Shaping a minibinder for an Acinetobacter lectin domain

Our target is a ricin-type beta-trefoil lectin domain protein from Acinetobacter. The site is a patch of short strands and loops, offering an arginine, histidines and exposed backbone groups.

The target sequence: MPTPMPYPAQTLQQKVKIKTYDGRCVDFSRSNQRSIQTSHCHDGTNQHFIFHPDQSITVQGKCLDVAGKQKHDGAEVIAYTCNGQSNQKWYLDGQRIRSADTGKCLDIYNGKMKMYSCNQNRGQKFSFIAL

Our starting design, a helical minibinder of 94 residues: SSAELRKEIRETREIIAEIKREIKQHRRKIRELKRMLAIAKRAKKKAGGKAGRAIQRLIRYLQREYNGYKKALRRAQREYRVNMRRLRRLLRRQ

At the outset, the binder's first helix meets target R30, H42 and T45, while its second runs past target R30, S31, S39 and H40. Every structure and binding effect here is computed rather than measured. Each mutant is made from, and compared with, the best design so far, which we call the parent.

1. Once E22D is made, the binder is predicted to grip the target far more tightly than the parent does. On the first helix, E22 forms a salt bridge with target R30 and rests against H42. The shorter aspartate keeps the bridge, meets target G44, and hydrogen-bonds to T45 and its backbone. The binder shifts, bringing its E65 into a hydrogen bond with target H40, so the gain may reflect a better overall fit. We carry E22D forward.

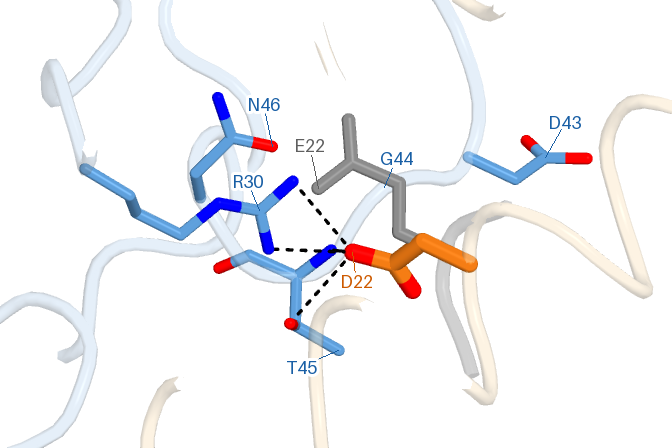
E22D near target R30, G44 and T45, with the old binder laid onto the new pose, the old side chain gray, the new one orange and target residues blue. Each close-up shows one of several predicted models, with close polar atoms joined by dashes; the description keeps to bonds found in a majority of the models.

2. Provided E65M is present, we expect the binder's hold to loosen sharply. Methionine cannot replace the hydrogen bond from this second-helix glutamate to target H40. That loss may be responsible, but the mutant cannot be placed reliably on the target.

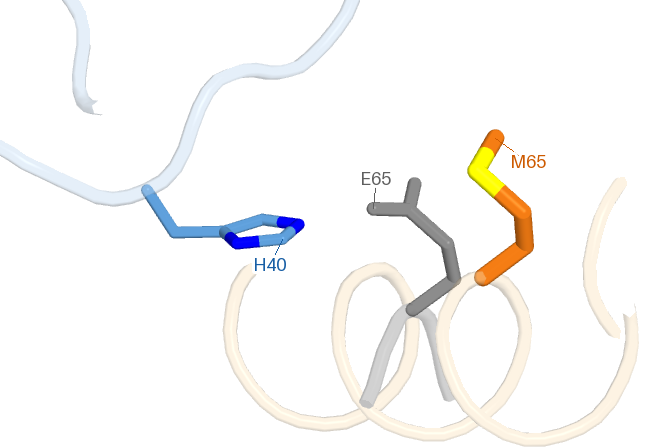
E65M beside target H40.

3. Against the target, the E18I form is predicted to perform worse than the parent. On the first helix, E18 both touches target T45 and hydrogen-bonds to it. Isoleucine keeps only the touch, which suggests that the polar end of the side chain matters.

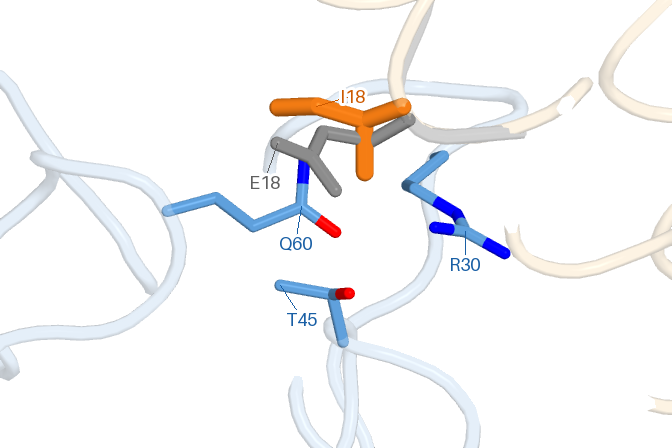
E18I with target R30, T45 and Q60.

4. For H26L/L33Y, predicted binding improves on the parent's. Both changes lie in the first helix. Leucine leans on target H42 as histidine did, perhaps offering the ring a better nonpolar surface, while position 33 has no lasting target contact before or after. Binder E18 gains a salt bridge to target R30 and takes over contacts with G44 and the T45 backbone from binder D22. We cannot credit either change alone, and both go forward.

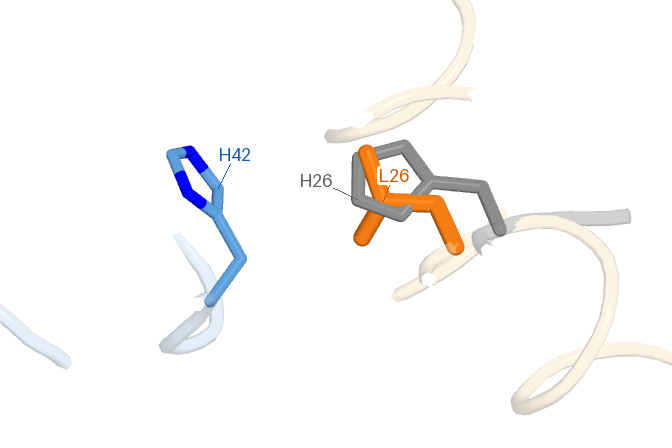
H26L beside target H42, with the old binder laid onto the new pose.

5. With E18I in place on this new parent, modelled binding is far weaker. The parent's E18 now pairs with target R30, lies against G44 and T45, and hydrogen-bonds to T45 and Q60. Isoleucine offers neither charge nor side-chain hydrogen bonds, and no dependable bound arrangement emerges. The same change probably costs more now because the glutamate is doing more.

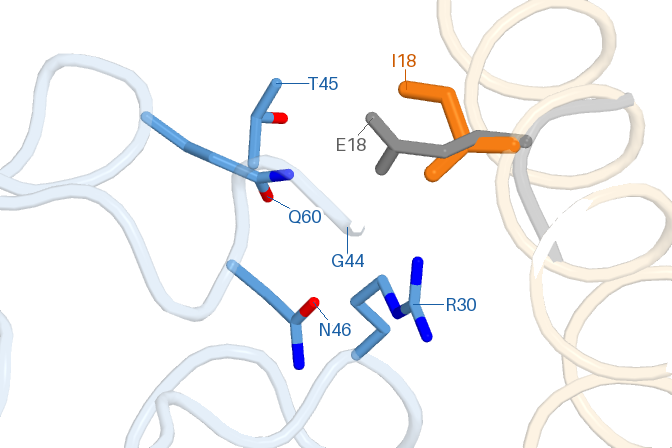
E18I near target R30, G44, T45 and Q60, with the mutant laid onto the parent's pose.

6. Once E18V/R75S is made, we expect a far looser grip than the parent's. Valine removes the same polar group at position 18. On the second helix, R75 lies along target Q37 and hydrogen-bonds to S39 and the T38 backbone, a reach serine probably cannot match. The mutant's placement is uncertain, and we cannot divide the blame.

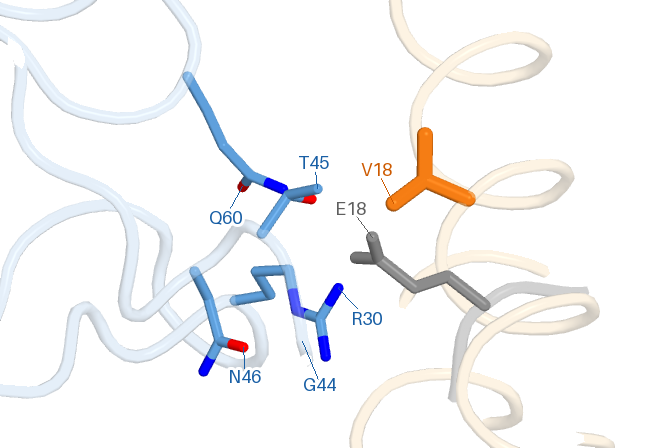
E18V with target R30, G44, T45 and Q60.

7. Provided R75E is present, the binder's hold is predicted to loosen. Glutamate still hydrogen-bonds to target S39, but gives up Q37 and the T38 backbone and brings a negative charge close to D27. Repulsion is a plausible contributor, and binder E18 also loses its bridge to target R30.

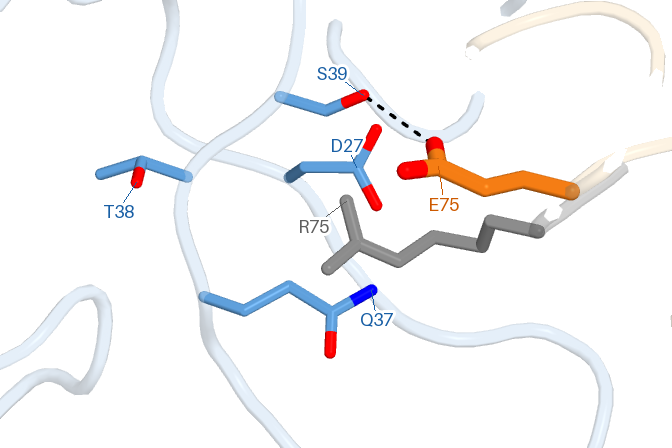
R75E among target D27, Q37, T38 and S39.

8. Against the target, the E65M form of the current parent is computed to perform worse. Here E65 only grazes target H40, and methionine finds no steady partner. Binder D22, L26 and A72 pick up contacts with that histidine, while binder E18 loses its links to target R30 and Q60. The cost may come from this wider rearrangement.

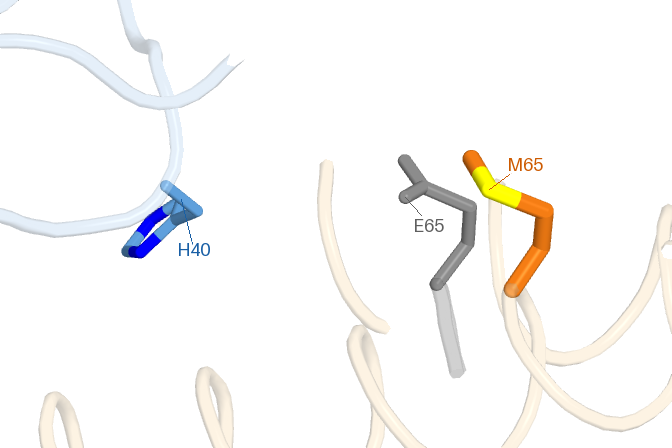
E65M shown with target H40.

9. For I19V/R86H, predicted binding stays about level with the parent's. On the first helix, valine rests against target R30 just as isoleucine does. On the second, R86 merely brushes target Q33, and histidine makes no consistent contact. The pair seems tolerated, but we keep the parent.

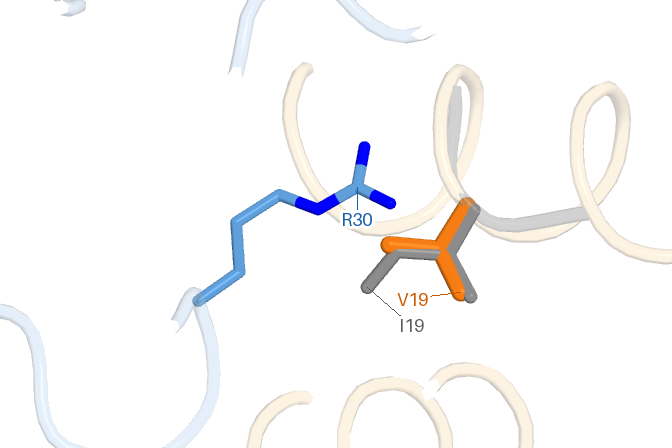
I19V beside target R30.

10. With Q25K in place, computed binding is weaker than for the parent. On the first helix, Q25 fits against target H42 and D43 and hydrogen-bonds to the D43 backbone. Lysine trades all this for a salt bridge to that aspartate, while binder E18 and D22 lose polar contacts. The new charge pair apparently does not repay the lost fit.

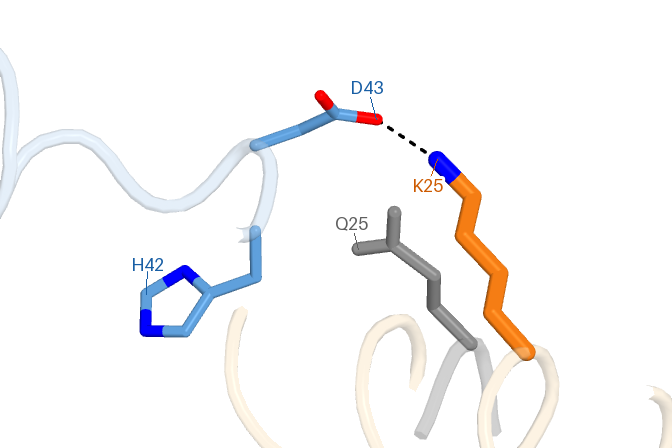
Q25K with target H42 and D43.

11. Once E65D/E79D is made, the binder is predicted to grip far more loosely. In the parent, E65 skims target H40, while E79, also on the second helix, lies against target R30 and S31 and engages both the charge and the backbone of R30. The mutant has no trustworthy placement. Both charges survive, so lost reach is a likely cause, though we cannot say at which position.

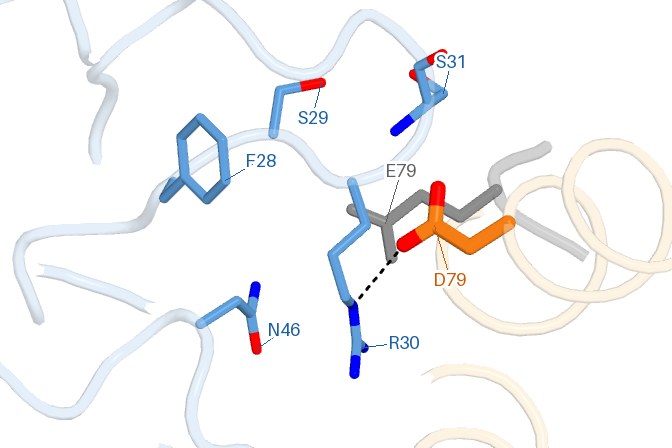
E79D near target S29, R30 and S31.

12. Provided Q25K/R75L is present, we expect the hold to loosen. This time lysine keeps no stable contact, abandoning target H42 and D43. Leucine only brushes target D27, Q37 and S39, without arginine's hydrogen bonds. Either change could contribute, and binder E18 loses contacts as well.

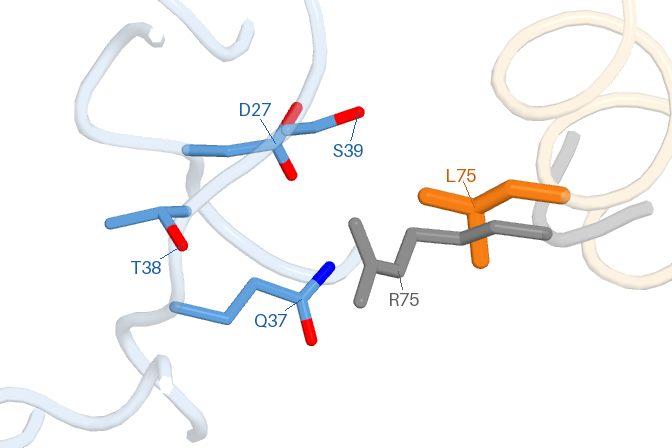
R75L among target D27, Q37, T38 and S39.

13. Against the target, the I15L form is predicted to perform better than the parent. Both side chains sit against target R30 from the first helix, and elsewhere binder D22 stops touching target H42. Leucine generally suits a helix better than isoleucine does, which may help, but the contacts do not explain the gain. We carry I15L forward.

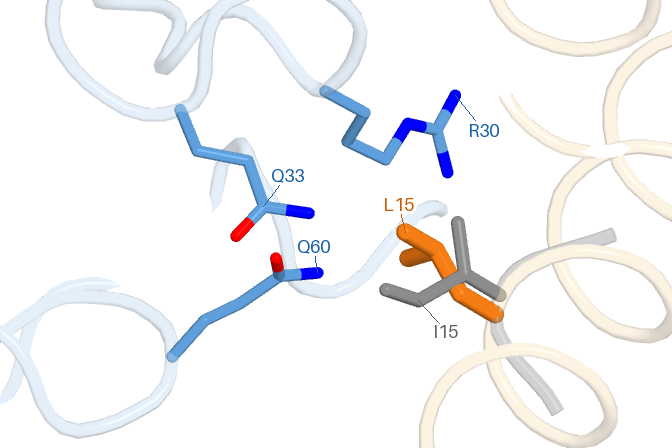
I15L with target R30, Q33 and Q60.

14. For Y69T, predicted binding deteriorates steeply. On the second helix, Y69 rests against target H40, and the much smaller threonine loses that contact. Binder D22 now engages the histidine and gives up the target's G44 backbone, while binder E18 loses its salt bridge. We can infer that the large ring helps seat the whole binder.

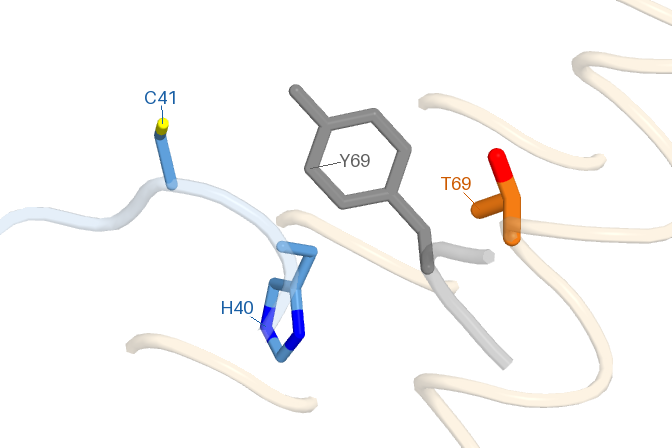
Y69T beside target H40 and C41.

15. With E65M in place, modelled binding is far weaker than for the current parent. Here E65 hydrogen-bonds to target H40, whereas methionine holds on to nothing, and binder E18 and D22 lose polar contacts too. The penalty is larger in the parents that have this hydrogen bond, which suggests that the bond matters.

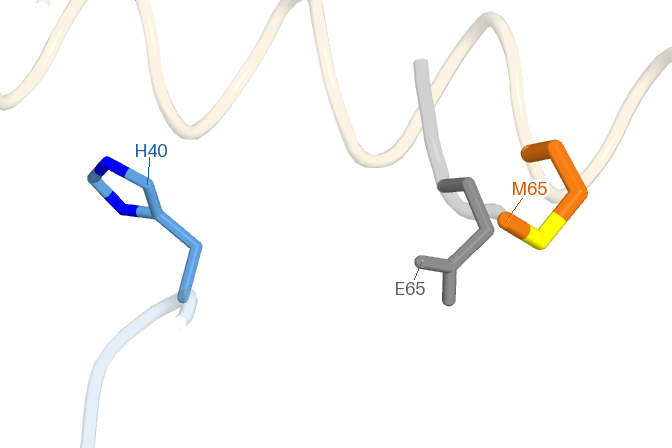
E65M next to target H40.

16. Once Q25K is made in this parent, we expect a looser grip. Glutamine touches target H42 and hydrogen-bonds to both the side chain and backbone of D43, while lysine scarcely meets that aspartate. Binder R75 gains a salt bridge to target D27, but binder E18 loses its own to target R30. Again, the neutral amide seems the better fit.

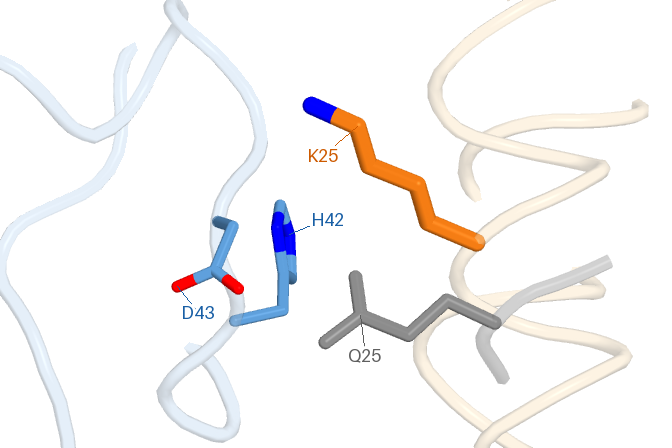
Q25K beside target H42 and D43.

The best design is therefore mutant 13, which carries I15L/E22D/H26L/L33Y. It is predicted to bind far better than the starting design, and its interface is modelled with confidence.

Its sequence: SSAELRKEIRETRELIAEIKRDIKQLRRKIREYKRMLAIAKRAKKKAGGKAGRAIQRLIRYLQREYNGYKKALRRAQREYRVNMRRLRRLLRRQ

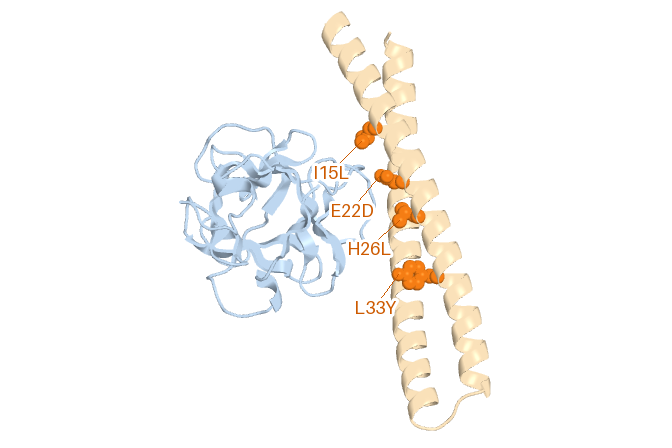
The whole final complex, with the target pale blue, the binder pale orange and the side chains that differ from the start as orange spheres.

So what does this target want? The predictions favor surrounding target R30 with both acidic and nonpolar side chains: binder E18, D22 and E79 pair with its charge, while binder L15 and I19 lie against it. Length matters as well as charge. Aspartate is favored over glutamate at binder position 22, while glutamate at 18 also reaches target T45 and Q60.

At target H40, the predictions favor a hydrogen-bonding glutamate at binder position 65 and a large ring at 69. Near target H42 and D43, they favor glutamine at binder position 25, and leucine at 26, though that is tested only alongside L33Y. Along the target strand from Q37 to S39, they favor a long hydrogen-bond donor, binder R75.

In the binder, they argue against nonpolar residues at 18 or 65, lysine at 25, threonine at 69, an acid at 75, and shortening the acids at 65 and 79 together. Many of these changes also disturb the bridge from binder E18 to target R30, so judge each one by what it does across the whole interface.